# Notebook: a nanobody on the basic face of a galectin

An arginine in one strand of the target stands out at this site: it has basic neighbors, and several acidic side chains of the binder gather around it. The target is a galectin from an amniote, one of a family known for binding sugars. The binder is a nanobody. All structures here are computed, and each effect on binding is likewise a computational call, read from how a structure prediction model judges the interface; nothing is measured.

Target sequence: CSQNWTAPPFCNQGQRPHPASLSLISFISFNSLSACFFSLFPRFHINLKAGQDIALHINPRGQEQIVVRNSFLNGSWGPEERELPFNPFQPGQYFELSIRCGNHRFKVYVNGQPFFNYAHRYRNFPQIDTLQIDGDVVLSYIQC

Starting nanobody sequence: EVQLVESGGGLVQAGGSLRLSCVASGIISDDATLAWYRQPPGNERDWVATIDDEDIEYADSVKGRFTVSRDNAKNTLYLQMNSLEPEDTATYYCWDEDNAIWGQGTLVTVSS

A model of the two together, with the target as the first chain:
Amino acid sequence: CSQNWTAPPFCNQGQRPHPASLSLISFISFNSLSACFFSLFPRFHINLKAGQDIALHINPRGQEQIVVRNSFLNGSWGPEERELPFNPFQPGQYFELSIRCGNHRFKVYVNGQPFFNYAHRYRNFPQIDTLQIDGDVVLSYIQC
Amino acid sequence: EVQLVESGGGLVQAGGSLRLSCVASGIISDDATLAWYRQPPGNERDWVATIDDEDIEYADSVKGRFTVSRDNAKNTLYLQMNSLEPEDTATYYCWDEDNAIWGQGTLVTVSS
Repeated sequence: CSQNWTAPPFCNQGQRPHPASLSLISFISFNSLSACFFSLFPRFHINLKAGQDIALHINPRGQEQIVVRNSFLNGSWGPEERELPFNPFQPGQYFELSIRCGNHRFKVYVNGQPFFNYAHRYRNFPQIDTLQIDGDVVLSYIQC
Repeated sequence: EVQLVESGGGLVQAGGSLRLSCVASGIISDDATLAWYRQPPGNERDWVATIDDEDIEYADSVKGRFTVSRDNAKNTLYLQMNSLEPEDTATYYCWDEDNAIWGQGTLVTVSS
């Protein structure tokens, strides 16, 4: 599941962001994801989906200095998770977000260091087949 | 309420070793994600190492020199620091990701 959105594989200085709104990417099975983002004012979300269920919803909110995580299962949202060891999202900077699917949890990294974990609520996580990215962000690179 | 208390910091010469401990006052599940961070004087906290029931991971700057481990029966997280360098001088904090709790920190000073 590799997709190059007309940019090189690195989030680096000198890369001009490409306009993007909704990005929807399908894959046979989810194992890992790395993506490079740029935003002047980060407010966007990333969904890992299986059908109508959202196994992991990641919603950075730069103005509020929080990153909300949740799941949408069987038609309803669960409890939100908001706690972080640090806030990596600075306006106008590139960042690389990586998500690995472990046996008990998603492991999420930013710029190569651990960011947060998210215990599986959607137990059939090998059935995750869709990535959705939307909001005030430009996606410059993605690799699955 | 879970509280985390670090100990074992102190002054050590370059090339020396220290072992830090982080003791939890409440129950920490066997699959919890626990980590060490450090804050050099005048700088932000930097990630050092993370341990859970599946993986152990280290920052590149400490890989090969530091070893994290846990003793679930004692609710204790350890950091064995070998081949210490002056750049390792920092206040070391333990972090319980599941409960989103920081310890109070223990100071390590490495003299040249």

Numbering runs sequentially along each chain, so nanobody positions do not follow an antibody scheme.

The arginine is target R105, with R100 and K107 nearby. In the starting pose, binder D52, D53, D55 and E54 form salt bridges in this basic patch. Beside it lie target P114, F115, F116 and N117, faced by binder W47 and E97. Binder Y37, W95 and W102 pack on target P85, in a loop. This starting design is the first incumbent.

## 1. D53E and D55S

This candidate makes two CDR2 swaps, D53E and D55S, and falls far behind in the prediction. The incumbent stays. Binder D53 pairs with target R105, and D55 with R100 and K107. The model finds no placement of the new version it can trust, so the new contacts are unknown. Serine has no charge to offer two basic residues, which may contribute, but the swaps are not separated.

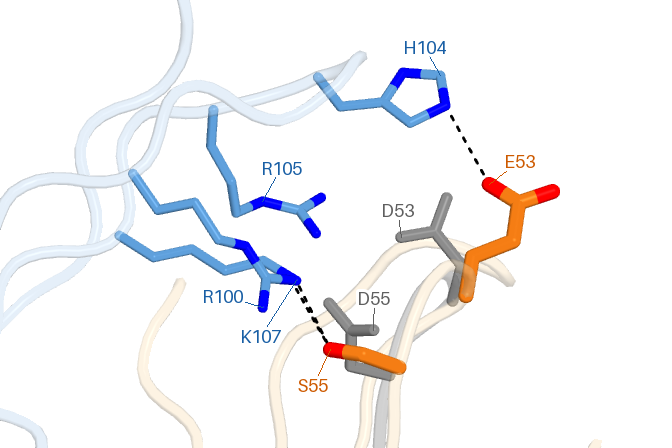
Close-up of D53E and D55S with target R100, H104, R105 and K107; old side chains are gray, new ones orange and target residues blue. The close-ups each come from a single predicted structure, whose polar contacts are dashed; the text goes by what most predictions agree on, which may be fewer bonds.

## 2. W95F

The single CDR3 swap W95F is predicted to be damaging, by a plain margin, and is not carried forward. In the incumbent, W95 packs on target P85. Phenylalanine is also aromatic but smaller, so it may cover the proline less fully. That remains a guess, because the phenylalanine version has no reliable pose.

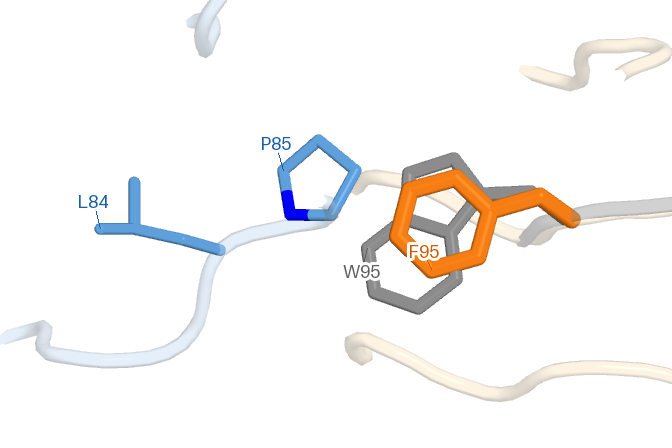
W95F laid onto the earlier design's pose, with target L84 and P85.

## 3. D53E and A100E

With D53E in CDR2 and A100E in CDR3, predicted affinity drops by a large margin, and the incumbent stays. Binder D53 holds its salt bridge to target R105, while the small A100 packs on target E83. A glutamate at 100 would bring negative charge towards an acidic residue, a plausible source of repulsion. The predicted pose is too uncertain to check this, or to divide the loss between the swaps.

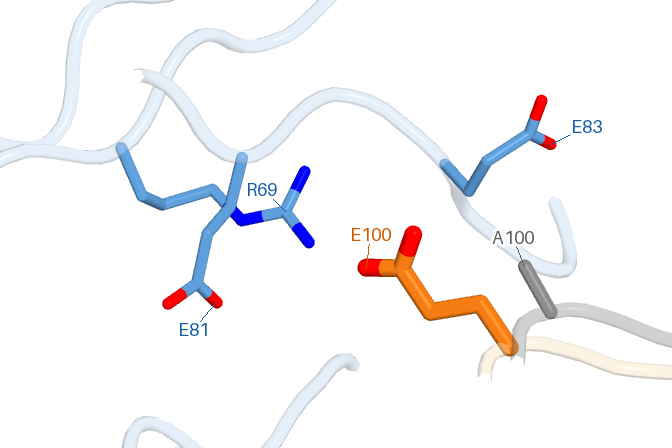
Close-up of A100E with target R69, E81 and E83.

## 4. T50N, E57L and E97Q

Three swaps arrive together: T50N and E57L in CDR2, and E97Q in CDR3. The candidate comes out ahead in the prediction and becomes the incumbent. N50 now packs on target P114, where T50 made little contact. L57 gives up E57's salt bridge to target R100 and hydrogen bond to Y109, but packs on Y109 and P114. Q97 keeps the packing on F116 and N117, and its hydrogen bond to N117 no longer depends on the target's backbone.

The whole pose also shifts: binder D98 gains a salt bridge to target R105 and contacts with N117, while D52 and D53 lose their contacts with R105. Better cover of the uncharged surface may help, but no single swap can take the credit.

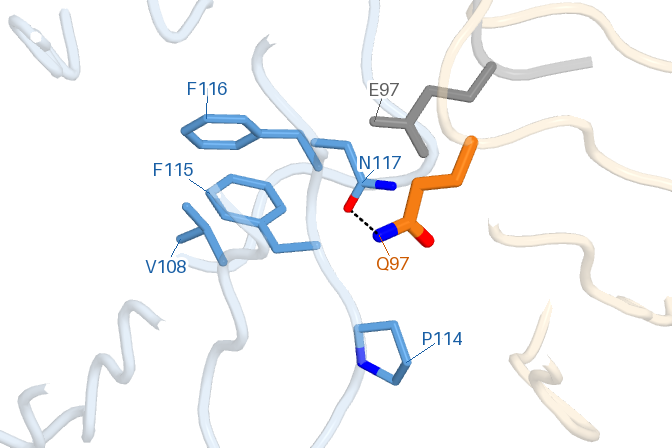
Close-up of E97Q with target V108, P114, F115, F116 and N117.

## 5. Q97W

Q97W, tried alone in CDR3, is predicted to be a plain step down, so Q97 remains. The tryptophan does find greasy company, packing on target P85, P114, F115 and F116. However, Q97's hydrogen bond to target N117 goes, as do D98's contacts with that asparagine and W95's packing on P85. The bulky ring may gain its surface at its neighbors' expense.

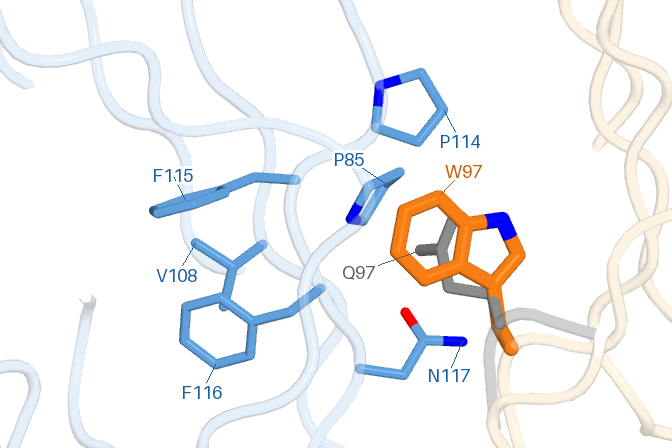
Close-up of Q97W with target P85, V108, P114, F115, F116 and N117.

## 6. D31I and A100G

This candidate pairs D31I in CDR1 with A100G in CDR3. Predicted affinity rises, and both swaps enter the incumbent. Before, D31 hydrogen-bonds to target H104 and forms a salt bridge with R105. I31 instead packs on H104, and its backbone hydrogen-bonds to R105. G100 makes almost no contact with target E83, on which A100 packed.

Elsewhere, binder D53 and E54 regain salt bridges to target R105 as D98 loses its own. With other acids serving the arginine, a greasy residue at 31 may cost little charge pairing. The two swaps' shares remain unknown.

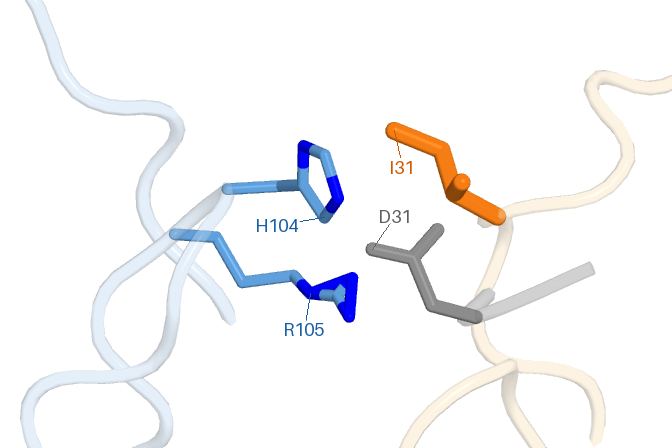
Close-up of D31I with target H104 and R105.

## 7. T33W and D55Q

T33W in CDR1 and D55Q in CDR2 leave the candidate far behind in the prediction; neither is kept. T33 is a small residue that hydrogen-bonds to target N117, and D55 pairs with R100 and K107. Glutamine stays polar but loses the negative charge, which could weaken the hold on the basic patch. Tryptophan's bulk could also matter. Without a dependable pose, the two causes cannot be weighed.

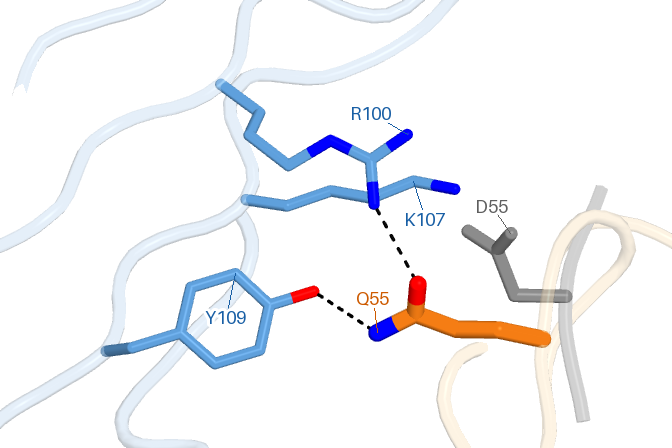
Close-up of D55Q with target R100, K107 and Y109.

## 8. I31D, N50T and Q97N

Here I31D in CDR1 and N50T in CDR2 restore starting residues, while Q97N in CDR3 is new. Together they are predicted to be severely damaging, and the incumbent is unchanged. At stake are I31's packing on target H104, N50's packing on P114, and Q97's contacts with F116 and N117. Asparagine is shorter than glutamine and may reach less well, but the model offers no firm pose and the swaps stay entangled.

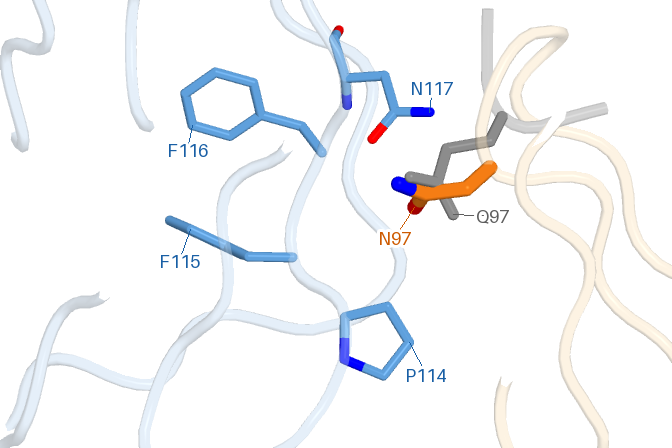
Close-up of Q97N with target P114, F115, F116 and N117.

## 9. I31D, D55E and L57F

I31D in CDR1 joins D55E and L57F in CDR2, and predicted affinity falls steeply. None of the three is adopted. In the incumbent, I31 packs on target H104, D55 bridges R100 and K107, and L57 only grazes Y109 and P114. D55E preserves charge, so charge loss at 55 cannot explain the result. The new pose is unreliable, and the cause stays open.

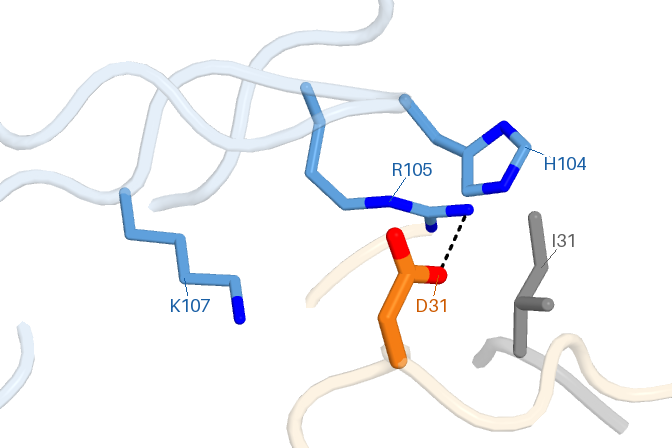
Close-up of I31D with target H104, R105 and K107.

## 10. D55E

D55E is now tested alone, and it comes out ahead in the prediction. The longer acid becomes part of the incumbent. E55 keeps the salt bridge to target K107, gives up the one to R100, and gains a hydrogen bond to Y109. Neighboring E54 picks up R100 while dropping R105, L57 packs on P114, and D98 packs on N117. The extra length may let the acids share the basic patch more effectively.

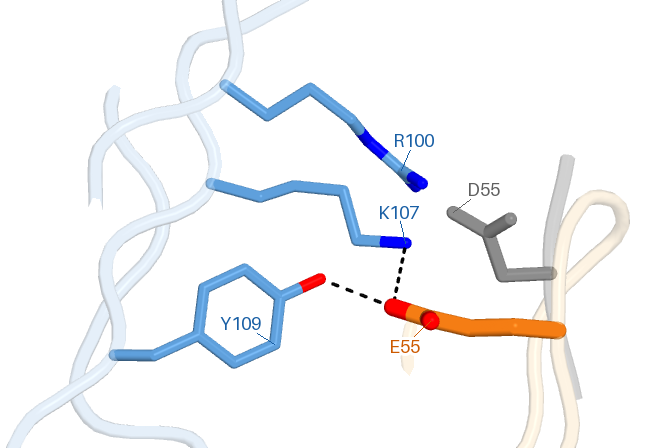
Close-up of D55E with target R100, K107 and Y109.

## 11. I31D and Q97N

I31D in CDR1 and Q97N in CDR3 return as a pair, and the candidate trails the incumbent by a wide margin in the prediction. Both are dropped. I31's packing on target H104 and Q97's contacts with F116 and N117 are again at risk, but no confident arrangement emerges to show what replaces them. The pair does not reveal which swap does more harm.

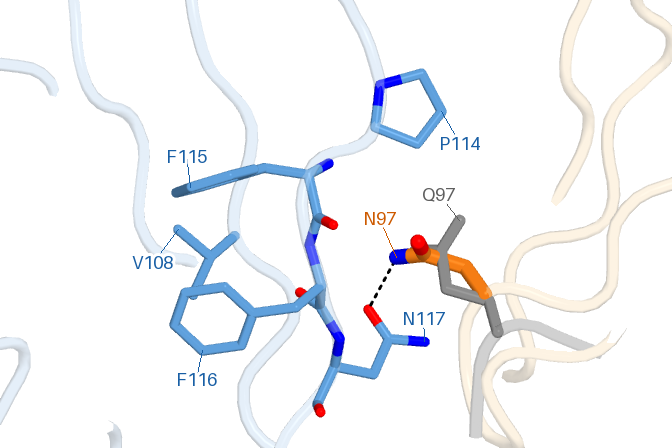
Close-up of Q97N with target V108, P114, F115, F116 and N117.

## 12. I31D, T33F and E55D

I31D and T33F change CDR1, while E55D reverses the earlier CDR2 swap. The candidate is predicted to be much weaker, and the incumbent holds. This time the contacts are visible. D31 adds a salt bridge to target R105, F33 packs on P114 and N117, and D55 again bridges R100 and K107.

In exchange, binder D52 and D53 lose their salt bridges to target R105, and T33's hydrogen bond to N117 disappears. The new acid at 31 may simply displace existing charge pairs. Even so, the contact changes do not fully account for so large a drop.

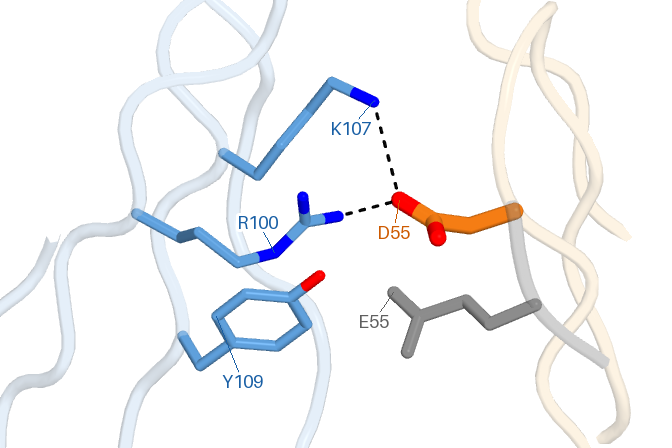
Close-up of E55D with target R100, K107 and Y109.

## 13. T33L and L57D

T33L in CDR1 and L57D in CDR2 put the candidate far behind in the prediction, and the incumbent carries on. Leucine cannot replace T33's side-chain hydrogen bond to target N117, and aspartate is poorly suited to L57's packing on P114. Either mismatch could contribute; the pose is too doubtful to say more.

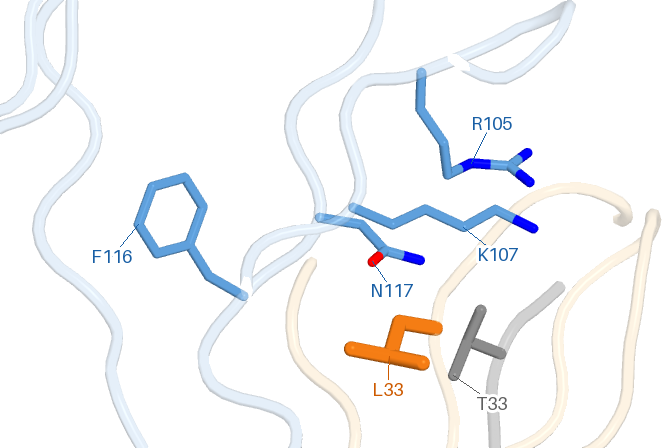
Close-up of T33L with target R105, K107, F116 and N117.

## 14. T33H

T33H alone lowers predicted affinity by a plain margin, so T33 stays. Histidine keeps the hydrogen bond to target N117, but binder D98 no longer packs on that residue. The larger ring may crowd this small pocket of contacts.

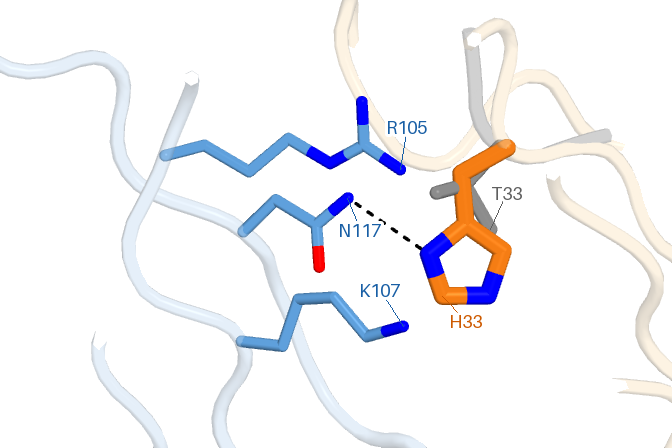
Close-up of T33H with target R105, K107 and N117.

## 15. N50G and D52A

N50G and D52A both trim CDR2 side chains, and the result is predicted to be strongly damaging. Neither is retained. N50 packs on target P114, and D52 bridges R105 and K107. Alanine removes that negative charge and glycine removes the packing side chain, so both losses are plausible causes. No trustworthy pose separates them.

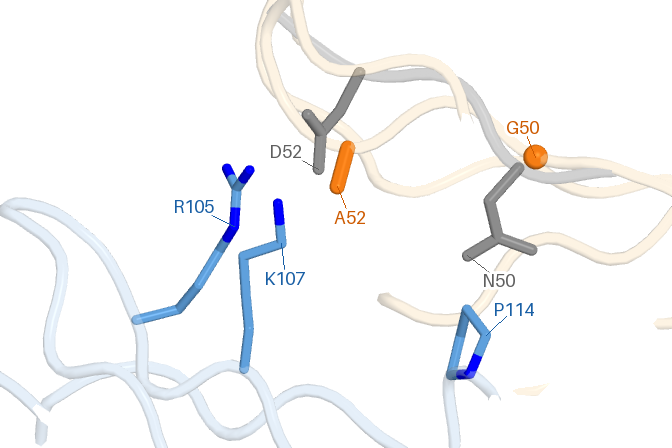
D52A and N50G laid onto the earlier design's pose, with target R105, K107 and P114.

## The design that stands

The overall best is the candidate from entry 10, carrying D31I, T50N, D55E, E57L, E97Q and A100G. It comes out far ahead of the starting design in the prediction, with a confidently modelled interface.

Final nanobody sequence: EVQLVESGGGLVQAGGSLRLSCVASGIISDIATLAWYRQPPGNERDWVANIDDEEILYADSVKGRFTVSRDNAKNTLYLQMNSLEPEDTATYYCWDQDNGIWGQGTLVTVSS

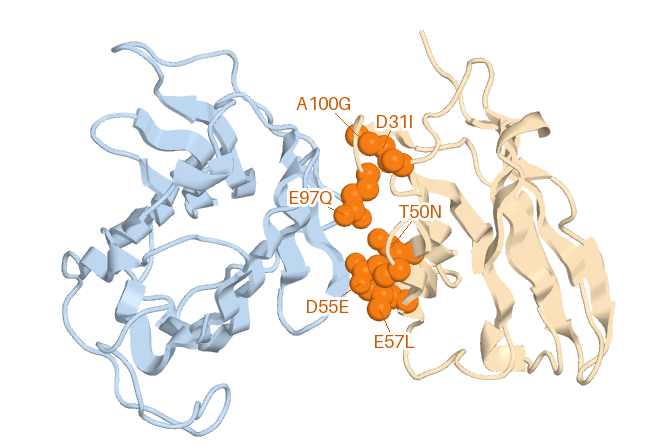
The whole final complex, target pale blue and binder pale orange, with side chains that differ from the start as orange spheres.

## What this target wants from a binder

The predictions favor acidic side chains over the basic patch. In the final pose, binder D52, D53, E54, E55 and D98 share target R100, R105 and K107. At 55, glutamate beats aspartate in a direct test, while the uncharged serine and glutamine appear only in losing pairs. Removing D52's charge also looks risky, though it was tried only alongside N50G. D53E fails twice, each time with a partner.

Around target P114, the predictions favor N50 and an uncharged, greasy L57, though both arrived in a group. Position 97 suits glutamine, which both packs and hydrogen-bonds; tryptophan is worse alone, and asparagine fails only in company. At 33, keep the small, polar threonine: histidine is worse alone, and the larger tryptophan, phenylalanine and leucine all sit in losing groups.

W95 should stay, since even phenylalanine is predicted to be weaker against the P85 loop. Isoleucine at 31 is favored with some doubt: it came in with A100G, and every return to aspartate had other swaps beside it. At 100, small residues look safer than glutamate near target E83, again without an isolated test. The broad lesson is to match charge to the basic patch, greasy or compact polar groups to the neighboring strand, and to avoid bulk that disturbs contacts already in place.